Interviewer: The target is the Death on curing protein, Doc toxin, from Bacteroidota: MAKKIKWSPLAEREFKEIIAYWTNRNKSESFSEKLIDLFEDATELIATFPEMGRSTDIENVRQKLVRDYLIFYEVDGEIINILTVWDPRQNPDKLELR

The starting antibody, numbered sequentially along each chain, is: VH: EVQLVESGGGLVQPGGSLRLSCAASGFANSNGARHWVRQAPGKGLEWVAYIYRLLDYTSYADSVKGRFTISADTSKNTAYLQMNSLRAEDTAVYYCARKLVSYDDSPGNALDYWGQGTLVTVSS VL: DIQMTQSPSSLSASVGDRVTITCRASQSIDNEAAWYQQKPGKAPKLLIYSNSNLQSGVPSRFSGSRSGTDFTLTISSLQPEDFATYYCQQKNEYGRLTFGQGTKVEIK

Structure prediction before any mutation:
């Protein structure tokens, strides 16, 4: 029923860096653990309802806002590829979608 | 058909070690969090630890921090609880559980799938 | 340091009775409580999440509510299968789960 979630190495590294950033900035894991919960829920929702995200210029690639971040994902048959976790405040020329 | 199955419990002396396993089947997302919750005989539930398997992110109850280590093998859809320096008060049934997926705007806190538990007895 | 104080620790009731169990958090950091039913020799079963939402397959005689730091589970008309131990649970600001000590509901 739900599609399988597959994280790209880039997206995984980006998310790990985001979690580390907030833990270090706040001197606490409180927000980092909340963000982990929100991302876990969001990816499960994407797996169940792949069309819920906003479409992009790239066919079968969608975006989903989670707090202050965008999850870009690709619907590939029965697999959802998590392509990147993007901070919209970054330079958009650095955004890399495949 | 969703299942969590714990194994690895047994009798061990104080100061000893055991490794528990939590094998999951029927879940679509193999990277999600896994929790350990324990229950001493005749007592209530006590949260022990969790791992968010994608990132190897871990969190522990104060009562076990420094003695217990949670880990995961995503290729086997299995989480592990390494228990060292065991004490009598660690005697309990250990349950593996999964967090409920929240479909509203708030993060979910509830545990909706539980294994049947594995007994750890720490006794001389 | 958040503590969950659940009351009563036990109660005796008859089939058809209205049963109320209260869980009080020492601080209000997370406003979402869950409730579990546990029968002897079995794993806990989720009843209520996010204070008042019924888990799929749970009878409508179960309900939950919140007032400040007090969280309440109510069984409107107790049935024979409801004799069990009930636990409340919250998540503290560090992401750690905290359970109440349990309420045993016994046959009167």
């Amino acid at each position: 029923m739900a599609k399988k979630i597959k994280w790209s190495p880039l997206a995984e590294r980006e998310f790990k860096e985001i979690i580390a950033y907030w833990t270090n900035r706040n001197k606490s894991e409180s927000f980092s653990e909340k963000l982990i919960d929100l991302f876990e829920d969001a990816t499960e929702l994407i797996a169940t309802f792949p069309e819920m995200g906003r479409s992009t210029d790239i066919e079968n690639v969608r975006q989903k806002l989670v707090r202050d971040y965008l999850i870009f994902y690709e619907v590939d048959g029965e697999i959802i590829n998590i392509l990147t976790v993007w901070d919209p405040r970054q330079n958009p020329d650095k955004l890399e979608l495949r | 058909e969703v299942q969590l199955v714990e194994s690895g419990g047994g009798l061990v002396q104080p100061g000893g070690s055991l490794r528990l396993s939590c094998a999951a089947s029927g879940f679509a997302n193999s990277n999600g969090a896994r929790h350990w919750v324990r229950q001493a005989p005749g007592k209530g539930l006590e949260w022990v630890a969790y791992i968010y398997r994608l990132l190897d992110y871990t969190s522990y109850a104060d009562s076990v921090k420094g003695r217990f280590t949670i880990s995961a093998d995503t290729s086997k859809n299995t989480a592990y609880l390494q228990m060292n320096s065991l004490r009598a008060e660690d005697t309990a049934v250990y349950y593996c559980a999964r967090k409920l997926v929240s479909y509203d705007d708030s993060p979910g806190n509830a545990l909706d799938y539980w294994g049947q538990g594995t007994l750890v007895t720490v006794s001389s | 340091d958040i503590q969950m104080t659940q009351s009563p620790s036990s109660l005796s009731a008859s089939v058809g009775d209205r049963v109320t169990i209260t869980c009080r958090a020492s601080q209000s950091i997370d406003n979402e409580a869950a409730w579990y039913q546990q029968k002897p020799g079995k794993a806990p079963k989720l009843l209520i999440y996010s204070n008042s939402n019924l888990q799929s397959g749970v009878p409508s005689r179960f309900s939950g509510s919140r007032s400040g730091t007090d969280f309440t589970l109510t069984i409107s008309s107790l049935q024979p299968e409801d004799f069990a131990t009930y636990y409340c649970q919250q998540k503290n600001e560090y992401g750690r789960l905290t359970f109440g000590q349990g309420t045993k509901v016994e046959i009167k």

Designer: Every structure and binding outcome here is predicted by modelling, not measured.

Interviewer: Could VH Ser102Arg + Gly108Pro give the binder a tighter hold on the target?

Designer: No, a much looser hold is predicted. In CDR-H3, the backbone of Ser102 hydrogen-bonds to target Asp41, whereas arginine finds no lasting partner despite its complementary charge. Position 108 only grazes the target either way, but proline may restrict the loop's shape. Either mutation could be responsible.

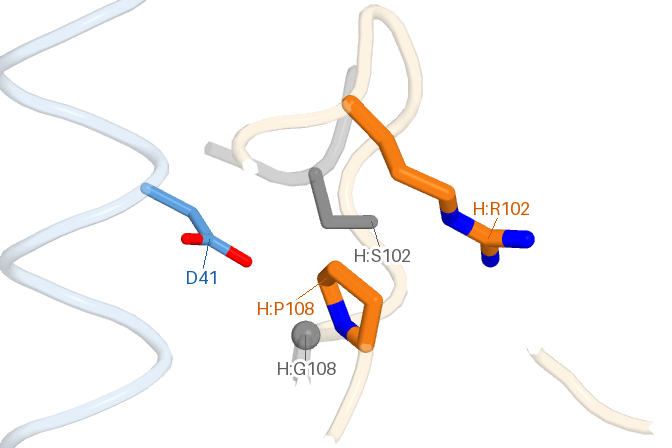
VH Ser102Arg + Gly108Pro near target Asp41, with old side chains gray, new ones orange and target residues blue. Throughout, dashed lines are the polar contacts of just the one model drawn; the discussion ignores those that don't recur across predictions.

Interviewer: What is the expected affinity change for VH Gly32Pro + Tyr52Phe + Pro107Glu?

Designer: A large decrease, with no reliable placement of the antibody. Beforehand, Gly32 brushes target Glu40, Tyr52 rests against Phe15, Ile36 and Glu40, and Pro107 against Lys34 and Leu38. Moving prolines could reshape CDR-H1 and CDR-H3, but I can't separate the effects.

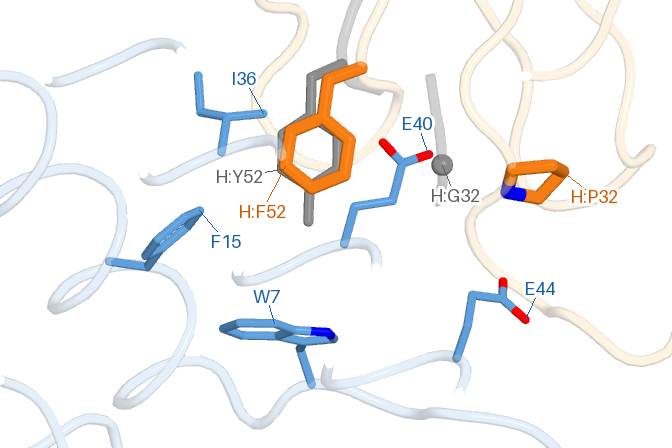
VH Tyr52Phe and Gly32Pro with target Trp7, Phe15, Ile36, Glu40 and Glu44.

Interviewer: What verdict would you give VH Tyr52Phe alone?

Designer: Unfavourable; predicted binding drops sharply. This CDR-H2 ring loses only its hydroxyl and keeps the same target neighbours, while VL Gly95 even gains a backbone hydrogen bond to target Glu33. The contacts don't explain the drop.

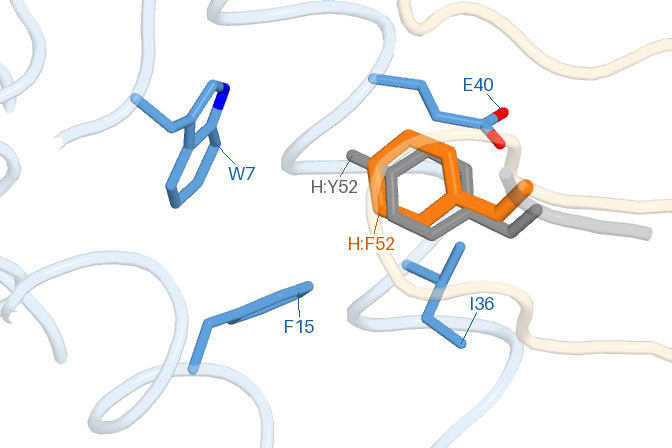
VH Tyr52Phe among target Trp7, Phe15, Ile36 and Glu40.

Interviewer: Does VH Leu54Asn + VH Lys99Asp + VL Tyr94Glu leave the target bound more firmly than the best design so far does?

Designer: No, far less firmly in the prediction, and the binding arrangement is uncertain. Leu54 originally nestles against target Trp7, Glu12 and Phe15, Lys99 forms salt bridges with Glu40 and Asp41, and Tyr94 skims Glu33. Losing a hydrophobic contact and bringing negative charges toward an acidic helix could both hurt.

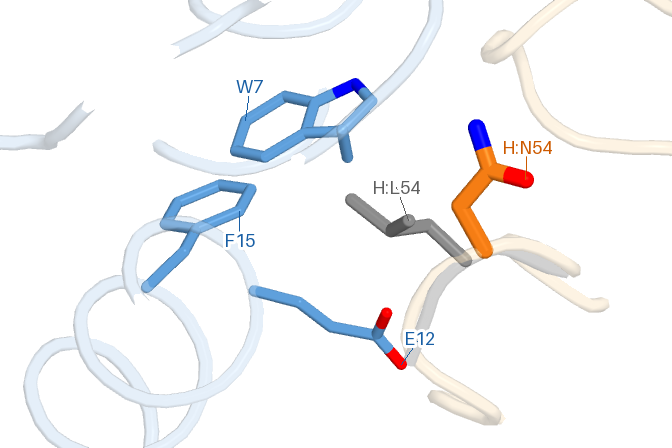
VH Leu54Asn, laid onto the earlier pose, beside target Trp7, Glu12 and Phe15.

Interviewer: Should I expect VL Gly95His to leave binding intact, or change it?

Designer: Change it for the better, the model says, so it is carried forward. This CDR-L3 glycine hardly reaches target Glu33. Histidine lies against Glu33 and Ile36 and hydrogen-bonds to Asp37, so its polar ring probably fills unused space while suiting the acidic surroundings. Elsewhere, CDR-H1 gains hydrogen bonds and VH Tyr57 loses some packing.

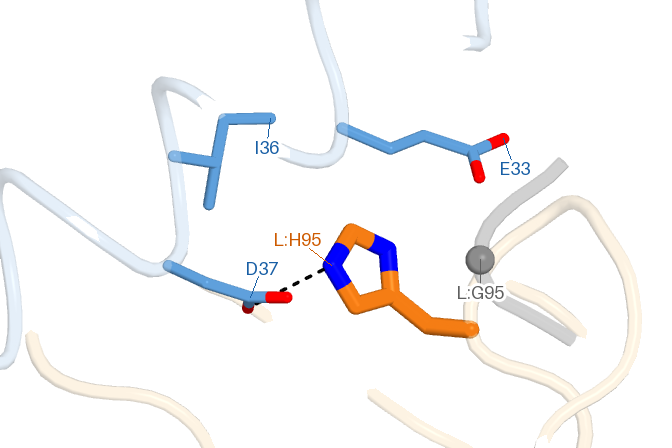
VL Gly95His with target Glu33, Ile36 and Asp37.

Interviewer: Could VH Asn31Ser + Val101Ile + Tyr103Asp tighten the hold?

Designer: Yes, the modelled hold is tighter, and all three stay. Ile101 covers target Asp41, Glu44 and Leu45 as valine does, perhaps more fully with its extra carbon. Asp103 has less contact with Leu45 than tyrosine, and position 31 remains peripheral. Meanwhile CDR-H1 rearranges, with VH Ser30 meeting target Ile5 and hydrogen-bonding to Thr43. No single mutation can take the credit.

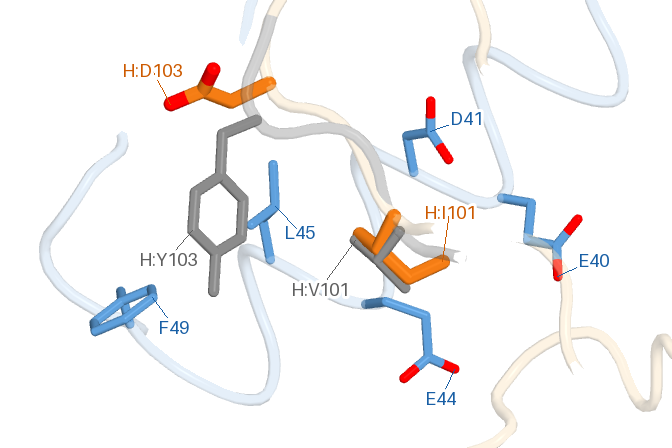
VH Val101Ile and Tyr103Asp near target Asp41, Glu44, Leu45 and Phe49.

Interviewer: How is affinity expected to change with VH Ala28Lys?

Designer: It falls steeply. Alanine's backbone hydrogen-bonds to target Glu44, while lysine lies against target Ala2 and Lys3 instead. VH Asn29 also loses its backbone bond to Glu44, and VH Ser30 leaves Ile5 and Thr43. I infer that the long side chain pulls CDR-H1 out of a useful arrangement.

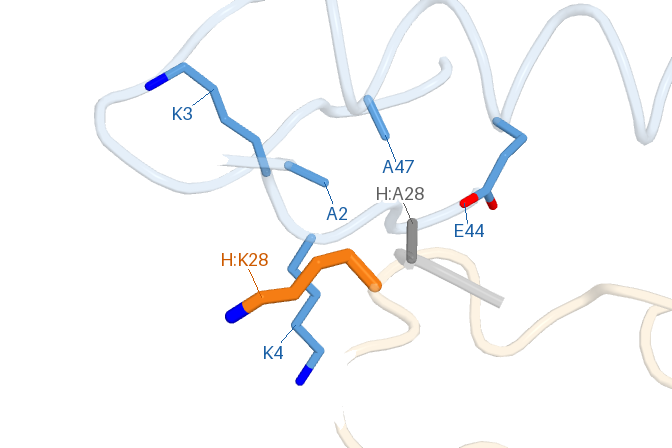
VH Ala28Lys with target Ala2, Lys3, Lys4 and Glu44.

Interviewer: What is your verdict on VH Ser30Asp + VL His95Gly?

Designer: Unfavourable; computed binding goes down. Ser30 hydrogen-bonds to target Thr43 and Glu44, but aspartate keeps no stable contact, possibly because Glu44 repels it. The loop turns toward target Lys3 and Lys4. Restoring glycine also gives up histidine's bond to target Asp37, so both mutations plausibly contribute.

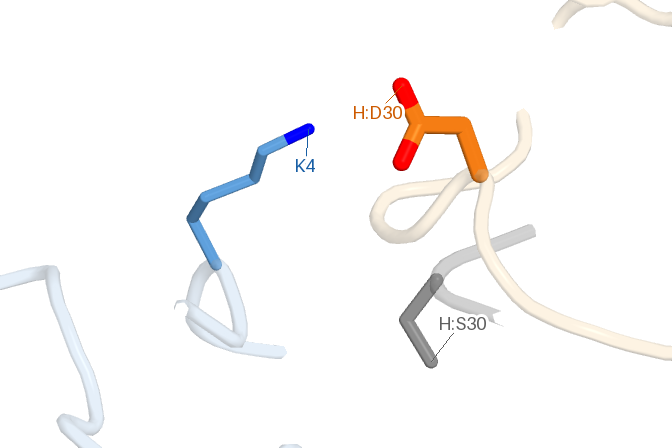
VH Ser30Asp near target Lys4, with the old binder laid onto the new pose.

Interviewer: Is the target held more firmly with VH Ser31Ile + Leu55Pro + Leu100Tyr?

Designer: No, it is predicted to be held much less firmly. Leu55 in CDR-H2 spans target Phe15, Lys16 and Ile36, and the shorter proline misses Ile36. Neither Ile31 nor Tyr100 adds a substantial contact, and VH Ser30 again leaves Ile5 and Thr43. Lost hydrophobic coverage and a disturbed CDR-H1 are both possible causes.

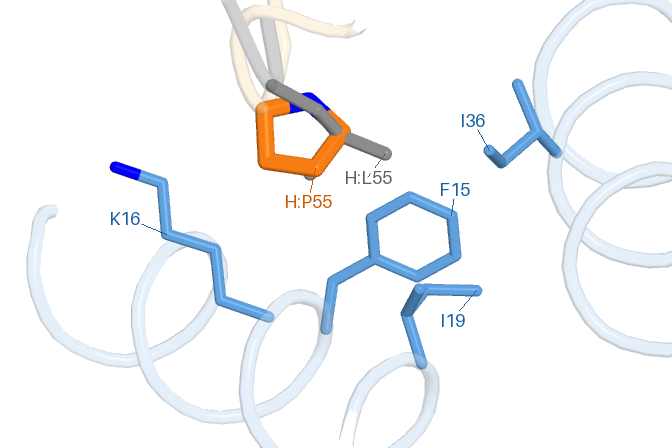
VH Leu55Pro beside target Phe15, Lys16, Ile19 and Ile36.

Interviewer: Would VH Leu55Tyr + Ile101Glu + Ser102Ala preserve binding or change it?

Designer: Change it greatly for the worse, by prediction, with no dependable bound structure. Tyrosine may crowd leucine's site, and glutamate puts a negative charge where isoleucine lies against target Asp41 and Glu44. Ser102 has only glancing contacts at this stage. Without a trustworthy structure, these explanations are tentative.

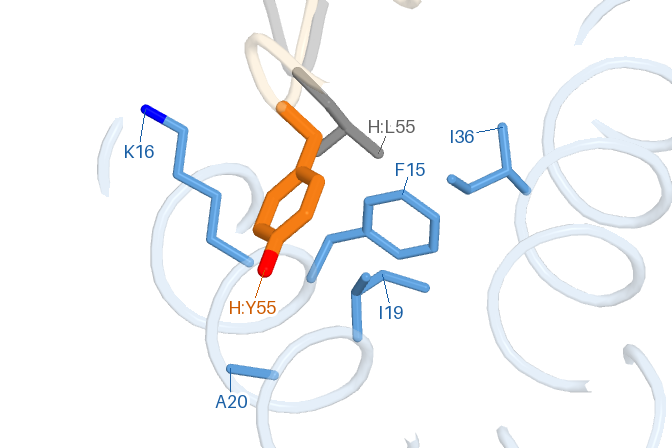
VH Leu55Tyr with target Phe15, Lys16, Ile19, Ala20 and Ile36.

Interviewer: Could VH Asp104Thr + VL Tyr94Ser strengthen the grip?

Designer: No, the predicted grip stays similar, so neither is kept. Position 104 only brushes target Leu38 in both forms. Serine gives up tyrosine's contact with target Glu29 but retains the backbone hydrogen bond to Glu33, which needs no particular side chain.

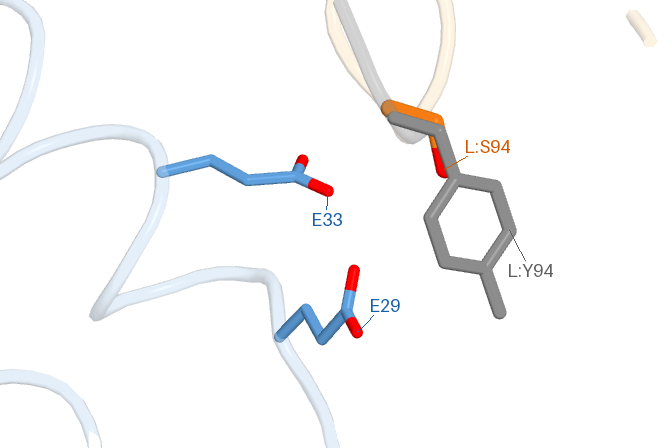
VL Tyr94Ser beside target Glu29 and Glu33.

Interviewer: What affinity change is expected from VH Tyr52Phe + Lys99Arg?

Designer: An increase, and this becomes the best design so far. Lys99 is salt-bridged to target Asp41 at this point. Arginine's broad, positively charged tip pairs with Asp37, Glu40 and Asp41, and it also hydrogen-bonds to Asp37's backbone, although VL Lys91 loses its own bridge to Asp37. Phe52 keeps tyrosine's contacts. Since Tyr52Phe fares badly alone, arginine is the likelier contributor, but the surrounding design has changed and Lys99Arg is untested by itself.

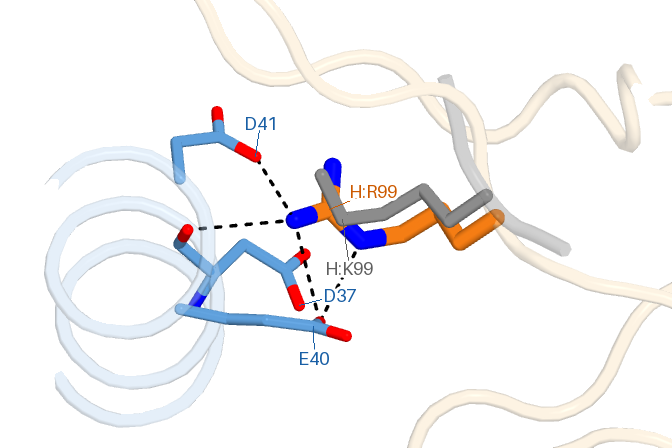
VH Lys99Arg with target Asp37, Glu40 and Asp41.

Interviewer: How would you judge VL Tyr94Gly?

Designer: Neutral; modelled binding is flat, and tyrosine stays. Contact with target Glu29 goes, the backbone bond to Glu33 survives, and VL Lys91 gains a salt bridge to Glu33. As with serine, the ring appears dispensable.

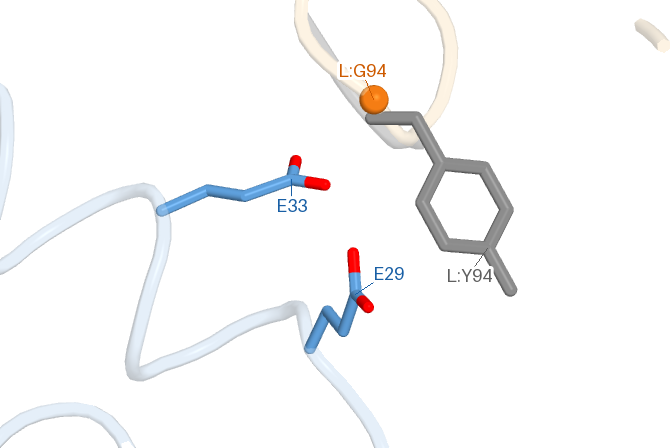
VL Tyr94Gly beside target Glu29 and Glu33.

Interviewer: Does VH Arg53Ile + Ser102Thr bind more firmly than the best design so far?

Designer: No, about as firmly in the model, so it is set aside. Neither residue at 53 engages the target consistently, and threonine, small and polar like serine, still hydrogen-bonds to target Asp41. VH Ser30 loses contacts, but VH Ala28 and Asn29 pick up bonds to target Ile5 and Thr43, which may compensate.

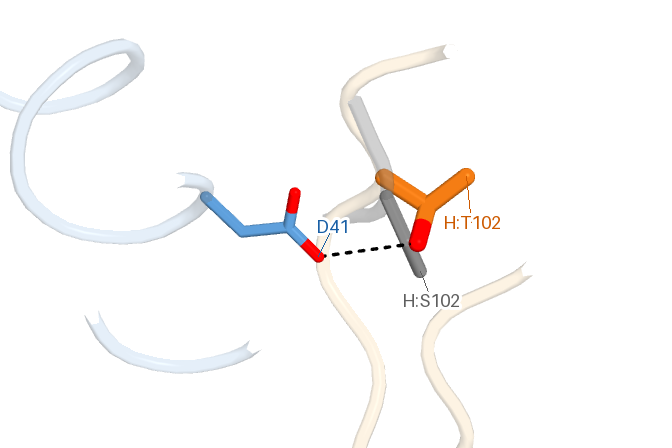
VH Ser102Thr with target Asp41.

Interviewer: Should I expect VH Leu54Phe + VH Ile101Ser + VL Tyr94Phe to alter binding?

Designer: Yes, predicted binding is far worse, and the antibody shifts on the target. Phe54 keeps target Trp7 but trades Glu12 and Phe15 for Ile5 and Thr43. Ser101 loses nearly all of isoleucine's coverage from Glu40 to Leu45. Phe94 retains tyrosine's contacts, so I suspect the VH mutations, one too bulky and the other too small.

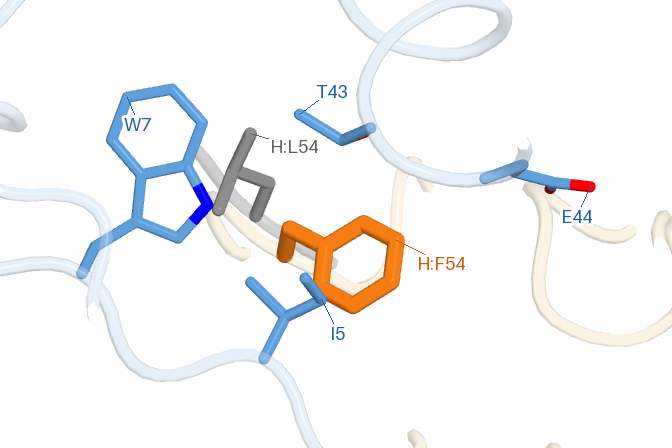
VH Leu54Phe near target Ile5, Trp7, Thr43 and Glu44, with the old binder laid onto the new pose.

Interviewer: Could VH Gly32Ala give a tighter hold?

Designer: No, a looser one is predicted. Glycine has no persistent target contact, and alanine merely skims target Glu40 and Glu44. Yet VH Ala28 loses its bond to Glu44 and VH Ser30 leaves Ile5 and Thr43, despite new contacts from VH Asn29 and Ala33. Glycine may permit a loop shape that a side chain disfavours.

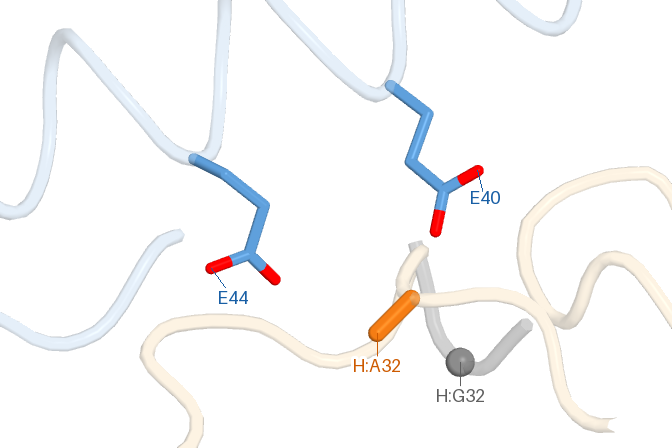
VH Gly32Ala near target Glu40 and Glu44, with the old binder laid onto the new pose.

Interviewer: Which design comes out best overall?

Designer: The one from round twelve, combining VL Gly95His with VH Asn31Ser + Tyr52Phe + Lys99Arg + Val101Ile + Tyr103Asp. It has a confidently modelled interface and is predicted to bind far better than the start: VH: EVQLVESGGGLVQPGGSLRLSCAASGFANSSGARHWVRQAPGKGLEWVAYIFRLLDYTSYADSVKGRFTISADTSKNTAYLQMNSLRAEDTAVYYCARRLISDDDSPGNALDYWGQGTLVTVSS VL: DIQMTQSPSSLSASVGDRVTITCRASQSIDNEAAWYQQKPGKAPKLLIYSNSNLQSGVPSRFSGSRSGTDFTLTISSLQPEDFATYYCQQKNEYHRLTFGQGTKVEIK

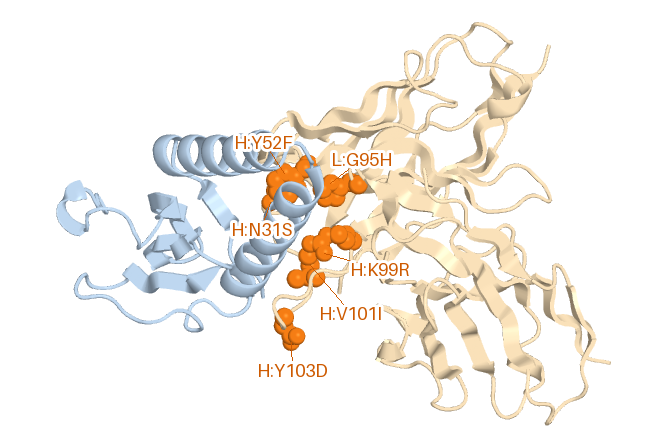
The whole final complex, with the target pale blue, the binder pale orange and side chains that differ from the start as orange spheres.

Interviewer: What does this target want from a binder?

Designer: The predictions favour positive charge and hydrogen-bonding groups along its acidic helix. That means arginine at VH 99 facing target Asp37, Glu40 and Asp41, histidine at VL 95 beside Glu33 and Asp37, and serine or threonine at VH 102 for Asp41. They also favour well-fitted hydrophobic side chains: an aromatic ring at VH 52 and leucines at VH 54 and 55 over target Trp7, Phe15 and Ile36, with isoleucine at VH 101 reaching Leu45. CDR-H1 does best with small residues, VH Ala28, Ser30 and Gly32, as it meets target Ile5, Thr43 and Glu44. The side chain at VL 94 matters little.

They argue against enlarging those small residues, resizing the leucines, adding loop prolines or pointing acids at the acidic helix, though much of that evidence comes from combined mutations. Nor is positive charge a general remedy: both the VH Lys28 and VH Arg102 variants fare poorly, so it seems to help only where it can reach a partner without unsettling its loop.